# Editing a nanobody against ribosomal protein eS24

The surface covered by this nanobody consisted of the exposed edge of a β-sheet and the end of a neighboring helix. It belonged to the small ribosomal subunit protein eS24, from archaea of the TACK group.

Target sequence: MELELVSRRENSLLKRDELVFRVRFRGGTPSRRELREMIARHLGKSPANIFIRRISTEYGKEEALVFVMAYHSRAMALMMEPKHIIRKNEGAEGVAS

Starting nanobody: QVQLVESGGGLAQAGGSLRLSCAASGRISNIFSMAWFRQPPGKEREFVAAGRWISGRTYYADSVKGRFTISRDNAKNTVYLQMNSLKPEDTAVYYCAATSLIGSFEPEKFSYWGQGTQVTVSS

Folding the sequences together gives this model.
Amino acid sequence: MELELVSRRENSLLKRDELVFRVRFRGGTPSRRELREMIARHLGKSPANIFIRRISTEYGKEEALVFVMAYHSRAMALMMEPKHIIRKNEGAEGVAS
Amino acid sequence: QVQLVESGGGLAQAGGSLRLSCAASGRISNIFSMAWFRQPPGKEREFVAAGRWISGRTYYADSVKGRFTISRDNAKNTVYLQMNSLKPEDTAVYYCAATSLIGSFEPEKFSYWGQGTQVTVSS
């Protein structure tokens, strides 16, 4: 699995980086959990601060675009990130249910 | 696309210091890492130091650890290599390089290269 940074925008108001990655893979599309953990490692951040908003695949290709919000802190992420995105990235652990 | 321009090379005495600069311009928003490589006379290009743009984490070849420091100025889109305690074996052409790929610091992973700057260290 190969990862490439396609674009980065620093949002100082929301204390986050807004990132787009391209991932190239063999077999099935990597899981949201796998991507979240790998991206967090490469950014030097806790996975708890990384939220994948969208994974966009192109039919017939073994690549995807991954749209990521990387927060400076978990508190900021929980305040700003939509609940359904938190749930998709963390399930019950990420949202006190 | 991305242009890299090195400067600051020259002649130094053993034990001396030099500071190299690499200014990046163009479409730089997708650069993930910048690195310094060097090519000693008669040898292949080798890794010297690298920095991850977002995390700020730095990496060094064993031969330069403790002597060389990579740093950056985000406002100027410039990366520096401070070279202290220079040795004659540090003599090489030094290249700045940049990549959007995440991974190891192999030369073939870098898409953008500067022209190089000569560093010569006399004994």
């Amino acid at each position: 699995m190969e990862l490439e940074l396609v674009s980065r925008r620093e949002n100082s108001l929301l204390k986050r980086d807004e990132l787009v990655f391209r991932v190239r893979f063999r077999g099935g599309t990597p899981s949201r959990r796998e991507l979240r953990e790998m991206i967090a490692r490469h950014l030097g951040k806790s996975p708890a601060n990384i939220f994948i908003r969208r994974i966009s695949t192109e039919y017939g290709k073994e690549e995807a675009l991954v749209f990521v919000m990387a927060y400076h802190s978990r508190a900021m992420a929980l305040m700003m990130e939509p609940k359904h995105i938190i749930r998709k990235n963390e399930g019950a652990e990420g949202v006190a249910s | 696309q991305v242009q890299l321009v090195e400067s600051g090379g020259g002649l130094a005495q053993a034990g001396g210091s030099l500071r190299l600069s690499c200014a990046a311009s163009g479409r730089i928003s997708n650069i993930f890492s910048m690195a310094w490589f060097r090519q000693p006379p008669g040898k292949e290009r080798e890794f010297v130091a690298a920095g991850r743009w977002i995390s700020g984490r730095t990496y060094y070849a064993d031969s330069v650890k403790g002597r060389f420091t990579i740093s950056r100025d985000n406002a100027k889109n410039t990366v520096y290599l401070q070279m202290n305690s220079l040795k004659p074996e540090d003599t090489a052409v030094y290249y700045c390089a940049a990549t959007s790929l995440i991974g190891s610091f192999e030369p073939e992973k870098f898409s953008y290269w500067g022209q190089g700057t000569q560093v010569t260290v006399s004994s």

Residues are numbered sequentially along each chain, with no antibody numbering scheme. Every structure, and every gain, loss or tie in binding, was estimated by computation rather than measured. Each candidate was built on and compared with the parent sequence, meaning the best design up to that point. Edits always refer to the binder, whose three binding loops are CDR1, CDR2 and CDR3.

## F32W

Phe32 in CDR1 rested against the target's Leu5 and His42. Against the target, the F32W form was predicted to perform better than the parent sequence, and it was carried forward. Trp32 kept both contacts and added target Phe21 and Leu43. The larger ring probably filled more of the hydrophobic patch between sheet and helix.

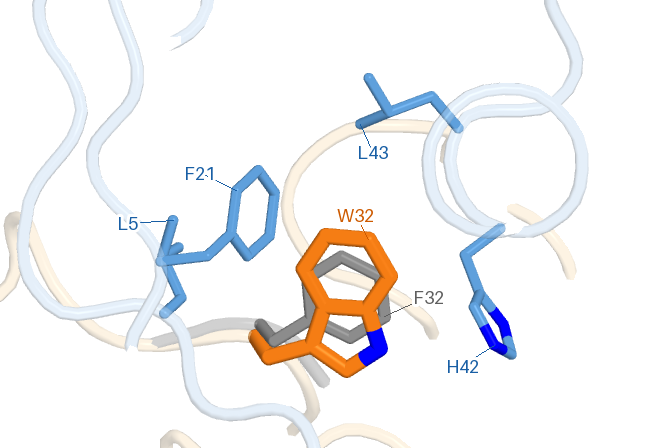
F32W, with the old side chain in gray, the new one in orange, and target Leu5, Phe21, His42 and Leu43 in blue. Throughout, dashed lines are the polar contacts of just the one model drawn; the text follows the consensus of the predictions, so the two can differ.

## I102K

Ile102 in CDR3 formed a backbone hydrogen bond with target Leu3 and lay against Leu3, Glu4, Phe21 and His42. Applied to the parent sequence, I102K strongly disfavored predicted binding and was dropped. The complex could no longer be modelled reliably. Burying a charged amine among largely nonpolar side chains was the likely cost.

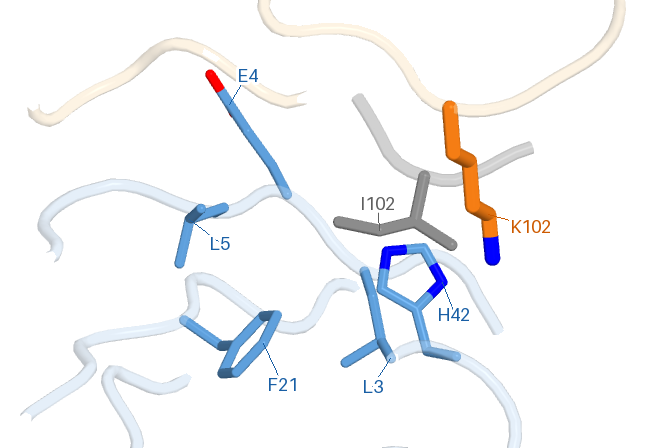
I102K beside target Leu3, Phe21 and His42.

## R27G/N30M

In CDR1, Arg27 grazed target Val6 while Asn30 sat against it. The predicted binding outcome for R27G/N30M was a wash, so the parent sequence stayed. Gly27 had no consistent contact, and Met30 only brushed target Leu5 and Val6. Neither original side chain seemed to contribute much here.

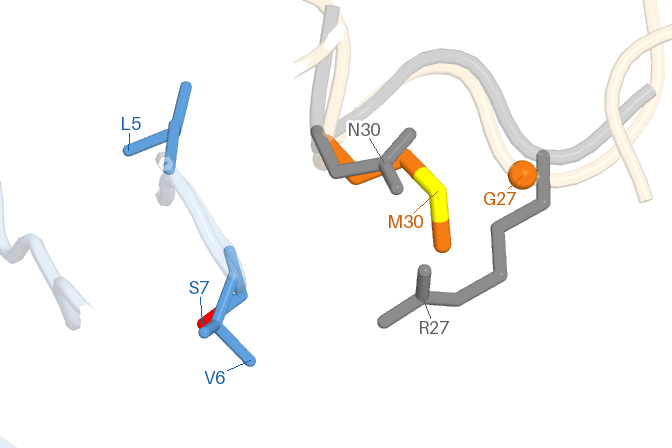
R27G/N30M near target Leu5, Val6 and Ser7.

## S29R/L101H

Ser29 in CDR1 shared a backbone hydrogen bond with target Arg8, and Leu101 in CDR3 leaned on target Glu4. The binder with S29R/L101H was predicted to underperform the parent sequence and was set aside. His101 still met Glu4, but Arg29 lost the hydrogen bond and only skimmed target Leu5, Ser7 and Arg8. Repulsion between the two arginines was plausible, although either edit could have been responsible.

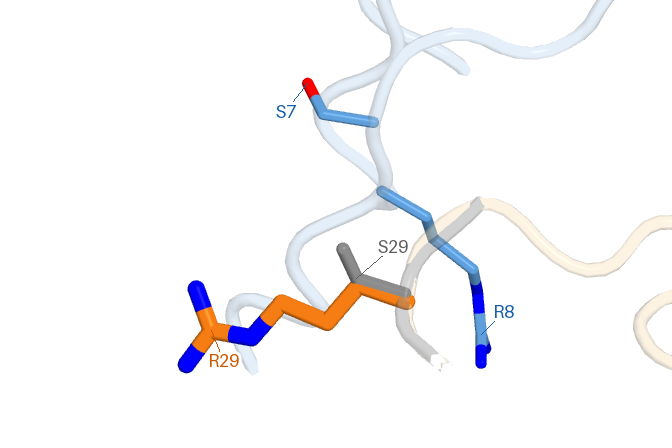
S29R beside target Ser7 and Arg8.

## I31L/I54L

Ile31 in CDR1 lightly touched target Leu5, and Ile54 in CDR2 lay against target Arg8 and Leu43. The I31L/I54L variant was expected to bind the target less well and was not kept. Leu31 remained marginal and Leu54 added target Leu19, but binder Ser29 lost its bond to Arg8 and binder Ser100 no longer packed against target Glu4. Moving a side chain's branch point may have disturbed the fit at either position.

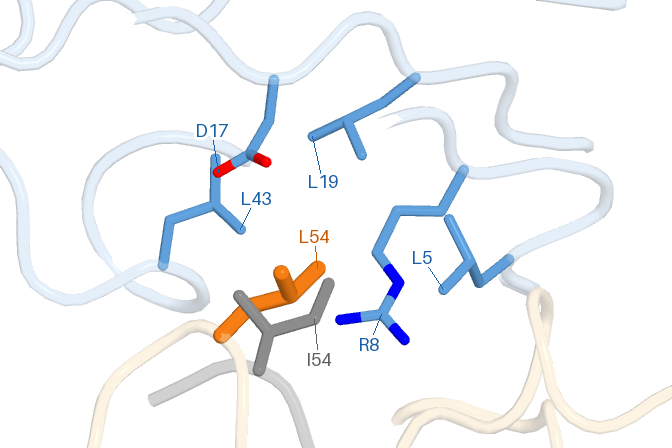
I54L among target Arg8, Leu19 and Leu43.

## S55Y/I102V

Ser55 in CDR2 hardly reached target Leu43, while Ile102 contacted target Leu3, Glu4, Phe21 and His42. Judged against the parent sequence, S55Y/I102V conferred improved predicted binding and became the new parent.

Tyr55 hydrogen-bonded to target Asp17 and rested on Asp17, Leu43 and Lys45. Binder Arg52 also gained a hydrogen bond to the Leu43 backbone. Val102 retained the backbone bond to Leu3 and every contact except Glu4. The wider CDR2 footprint offered a possible explanation, but the two edits were not tested separately.

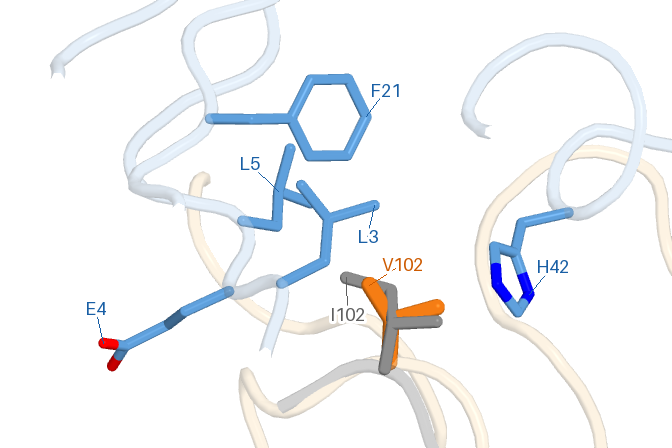
I102V beside target Leu3, Phe21 and His42.

## Y55S/V102L

Tyr55 spanned target Asp17, Leu43 and Lys45, and Val102 sat against target Leu3, Phe21 and His42. The Y55S/V102L form performed worse than the parent sequence in the prediction and was discarded. Leu102 kept those contacts and added target Glu4, whereas Ser55 scarcely met Leu43. Binder Arg52 lost its bonds to the backbone of His42 and Leu43, and binder Ser100 its bond to Glu4. A looser CDR2, a bulkier residue at 102, or both may have mattered.

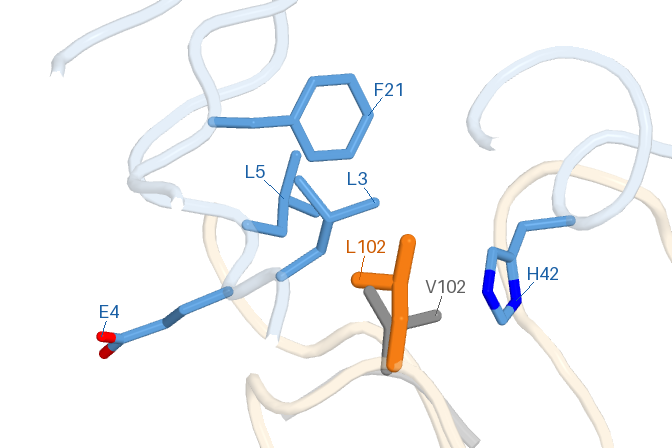
V102L beside target Leu3, Glu4, Phe21 and His42.

## W32N/S100N

Trp32 covered the target's hydrophobic patch. Ser100 in CDR3 touched and hydrogen-bonded to target Glu4, and paired backbones with target Leu5. Applied together, W32N/S100N heavily disfavored computed binding, leaving the parent sequence in place. No dependable bound structure emerged. Asparagine probably could not replace the broad nonpolar ring, and it may also have crowded position 100.

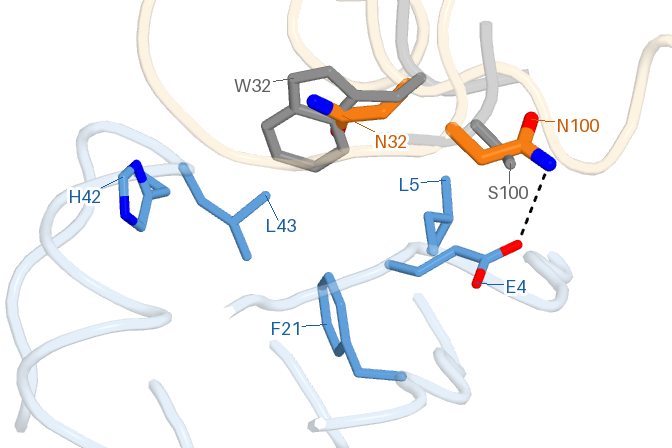
W32N/S100N near target Glu4, Leu5, Phe21, His42 and Leu43.

## Y55E/S100G

Tyr55 and Ser100 hydrogen-bonded to the target's Asp17 and Glu4, respectively. With the parent sequence as the point of comparison, Y55E/S100G was a predicted loss and went no further. Glu55 only grazed target His42 and Leu43, and Gly100 kept just the backbone bond to target Leu5. Binder Arg52 lost both bonds to the helix, and binder Val102 lost contact with target Phe21. An acid near Asp17 and a more flexible CDR3 were both possible causes.

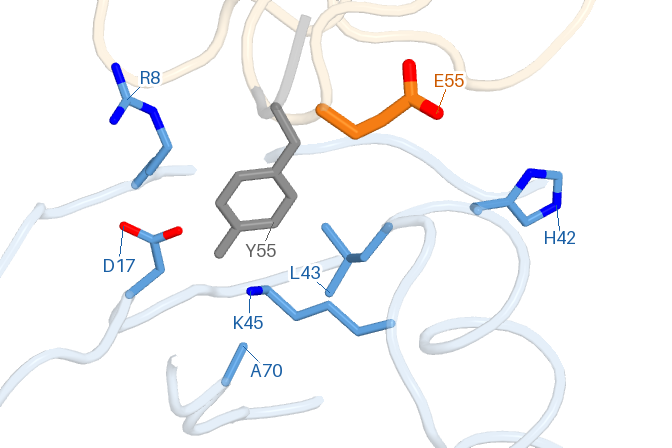
Y55E near target Asp17, His42, Leu43 and Lys45.

## N30I/Y55V

Asn30 rested on target Val6, and Tyr55 on target Asp17, Leu43 and Lys45. The binder with N30I/Y55V roughly matched the parent sequence in predicted binding and did not replace it. Ile30 brushed target Leu5 and Val6, Val55 contacted only Leu43, and binder Arg52 again lost its bonds to the helix. The contacts did not explain the tie, which suggested that neither the tyrosine nor those bonds were indispensable.

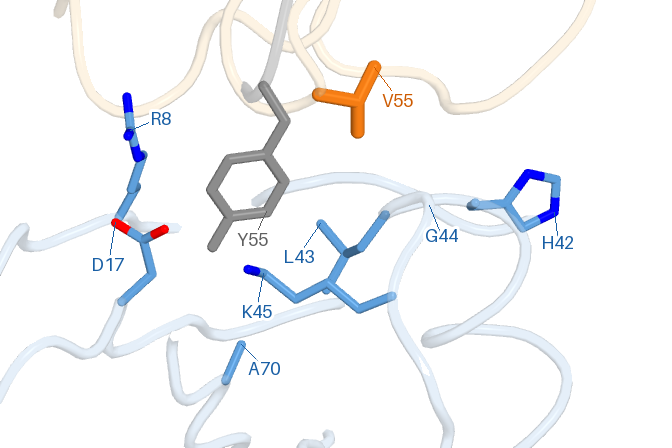
Y55V near target Asp17, Leu43 and Lys45.

## R52S/V102L

Arg52 in CDR2 lay on target Leu43 and hydrogen-bonded to the backbone of His42 and Leu43. Val102 touched target Leu3, Phe21 and His42. The R52S/V102L variant was modelled as a weaker binder and was dropped. Ser52 made no lasting contact, Leu102 again added target Glu4, and packing was lost between binder Tyr55 and target Asp17 and between binder Ser100 and Glu4. Serine was presumably too short to reach the helix end, but V102L had now appeared in two losses and could not be cleared.

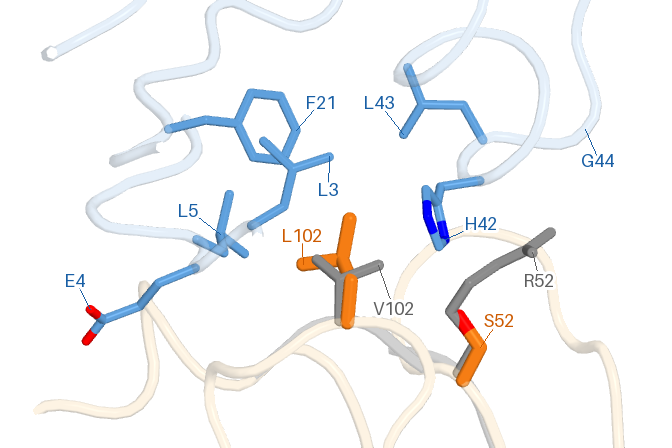
R52S/V102L near target Leu3, Phe21, His42 and Leu43.

## S100L

Ser100 sat at the target's sheet edge, bonded to Glu4 and the Leu5 backbone. Judged against the parent sequence, S100L conferred greatly diminished predicted binding and was rejected. Leu100 kept the backbone bond and still touched Glu4, but could not hydrogen-bond to it. Such a large loss from one edit suggested that a bulky nonpolar group fitted poorly where the two backbones met.

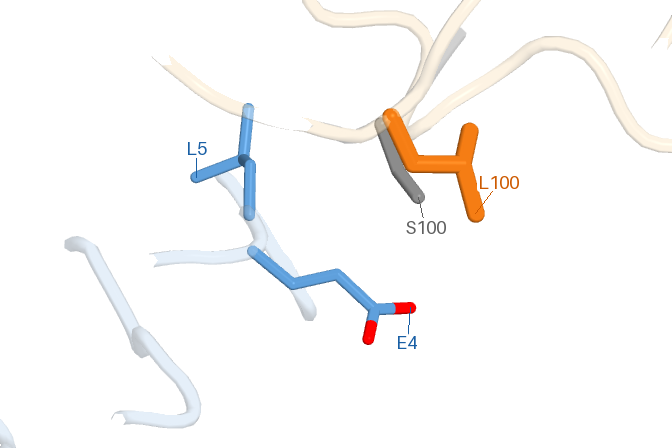
S100L beside target Glu4 and Leu5.

## R27K

Arg27 had no consistent target contact in this parent sequence. The R27K form was predicted to perform on a par with it and was not adopted. Lys27 likewise found no partner, as would be expected for a conservative swap at the rim of an interface.

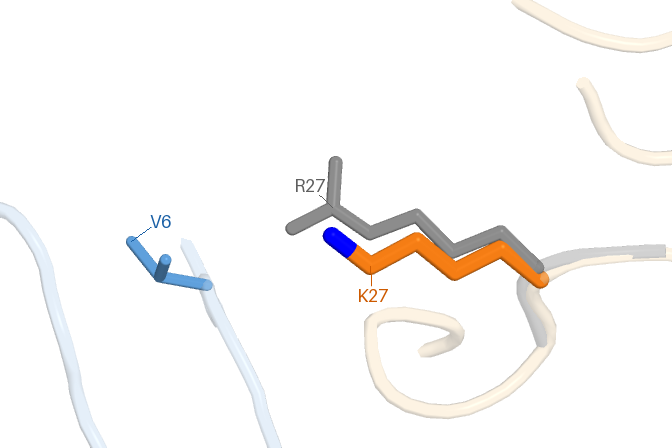
R27K near target Val6.

## N30Y/Y55E

Asn30 touched target Val6, while Tyr55 bonded to target Asp17 and covered Leu43 and Lys45. Applied to the parent sequence, N30Y/Y55E sharply disfavored predicted binding and was discarded. Tyr30 still met Val6, Glu55 held only Leu43, and binder Arg52 lost its bonds to the helix. A second loss with Glu55 was consistent with repulsion from Asp17, though Tyr30 may have contributed.

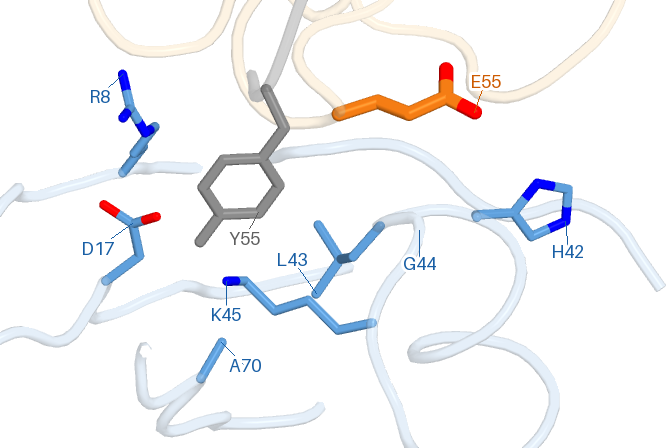
Y55E near target Asp17, Leu43 and Lys45.

## Y55W

Tyr55 reached target Asp17 with a hydrogen bond and packed against Asp17, Leu43 and Lys45. The computed binding outcome for Y55W was a loss, and tyrosine stayed. Trp55 kept the bond and the Leu43 and Lys45 contacts, but exchanged packing on Asp17 for target Ala70 and His72. The contacts gave no clear reason, although the larger ring may have fitted awkwardly.

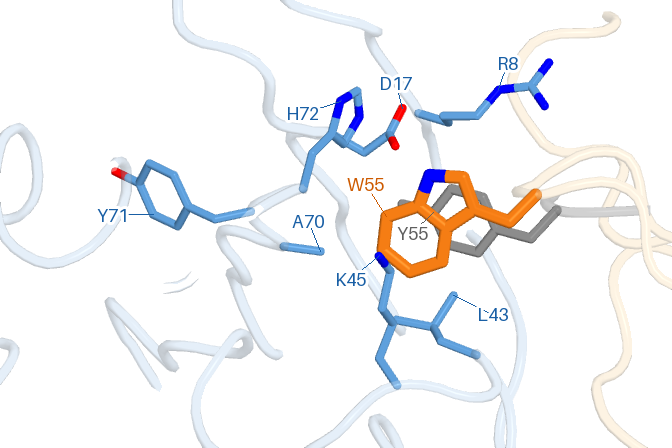
Y55W among target Asp17, Leu43, Lys45, Ala70 and His72.

## I31T

Ile31 made only glancing contact with target Leu5. The binder with I31T was predicted to underperform the parent sequence and was not retained. Thr31 packed against Leu5 and hydrogen-bonded to its backbone, but the whole binder shifted. Despite several new CDR2 contacts, binder Trp32 lost target Leu5 and Phe21, and binder Asn30 lost target Val6. Ile31 probably helped position CDR1, a role that its sparse contacts concealed.

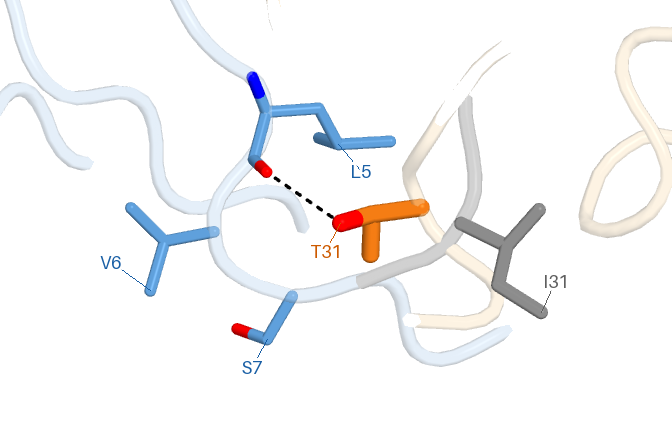
I31T beside target Leu5, Val6 and Ser7.

## S29D/L101I

Ser29 paired its backbone with target Arg8, and Leu101 lay across target Glu2 and Glu4. The S29D/L101I variant was predicted to bind better and became the parent sequence.

Asp29 kept the backbone bond and added contact with target Ser7, while Ile101 kept both glutamate contacts. Binder Arg27 gained a bond to the target Val6 backbone and binder Ile54 reached target Asp17, although binder Ser100 lost its hydrogen bond to Glu4. Aspartate may have suited the nearby charge of Arg8, and β-branched isoleucine may have steadied the strand-like CDR3, but neither effect was isolated.

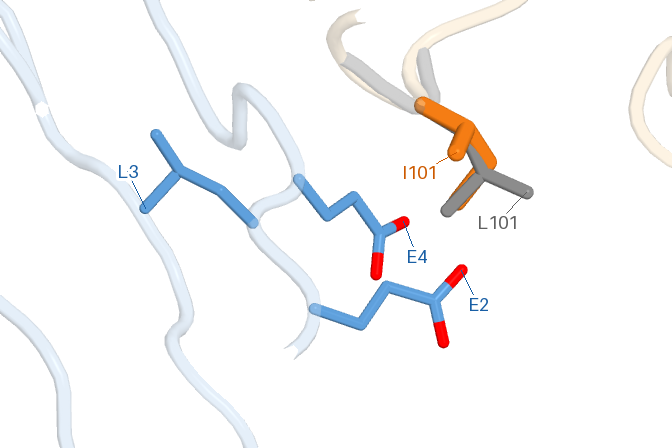
L101I beside target Glu2, Leu3 and Glu4.

## What the target wants from a binder

The best design carried S29D/F32W/S55Y/L101I/I102V. It was predicted to bind far better than the starting nanobody, and its confidently modelled interface also included a salt bridge from binder Lys109 to target Glu2.

Best design: QVQLVESGGGLAQAGGSLRLSCAASGRIDNIWSMAWFRQPPGKEREFVAAGRWIYGRTYYADSVKGRFTISRDNAKNTVYLQMNSLKPEDTAVYYCAATSIVGSFEPEKFSYWGQGTQVTVSS

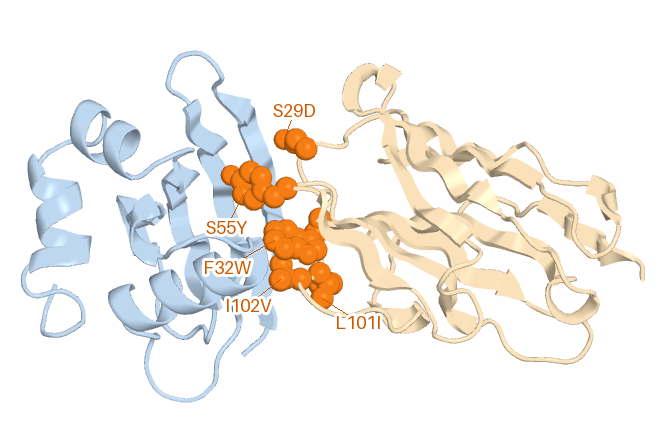
The whole final complex, with the target in pale blue, the binder in pale orange and the side chains that differ from the start as orange spheres.

The predictions favored a nonpolar core, with tryptophan at binder position 32 and valine or isoleucine at 102, covering target Leu3, Leu5, Phe21, His42 and Leu43. Alongside it, binder positions 29, 100 and 102 made backbone hydrogen bonds to target Arg8, Leu5 and Leu3. Position 100 did best with serine, apparently as much for its small size as for its bond to Glu4, which the best design lacked.

Around that core, the predictions favored keeping binder Ile31, Arg52 and Ile54, with tyrosine at 55 and the Asp29/Ile101 pair. Valine at 55 was tolerated alongside Ile30, and positions 27 and 30 accepted some variation.

The clearest things to avoid were lysine at 102 and leucine at 100, followed by threonine at 31 and tryptophan at 55. On the weaker evidence of paired edits, the predictions also disfavored a small polar residue at 32 and charges matching nearby target residues, namely binder Arg29 by target Arg8 and binder Glu55 by target Asp17.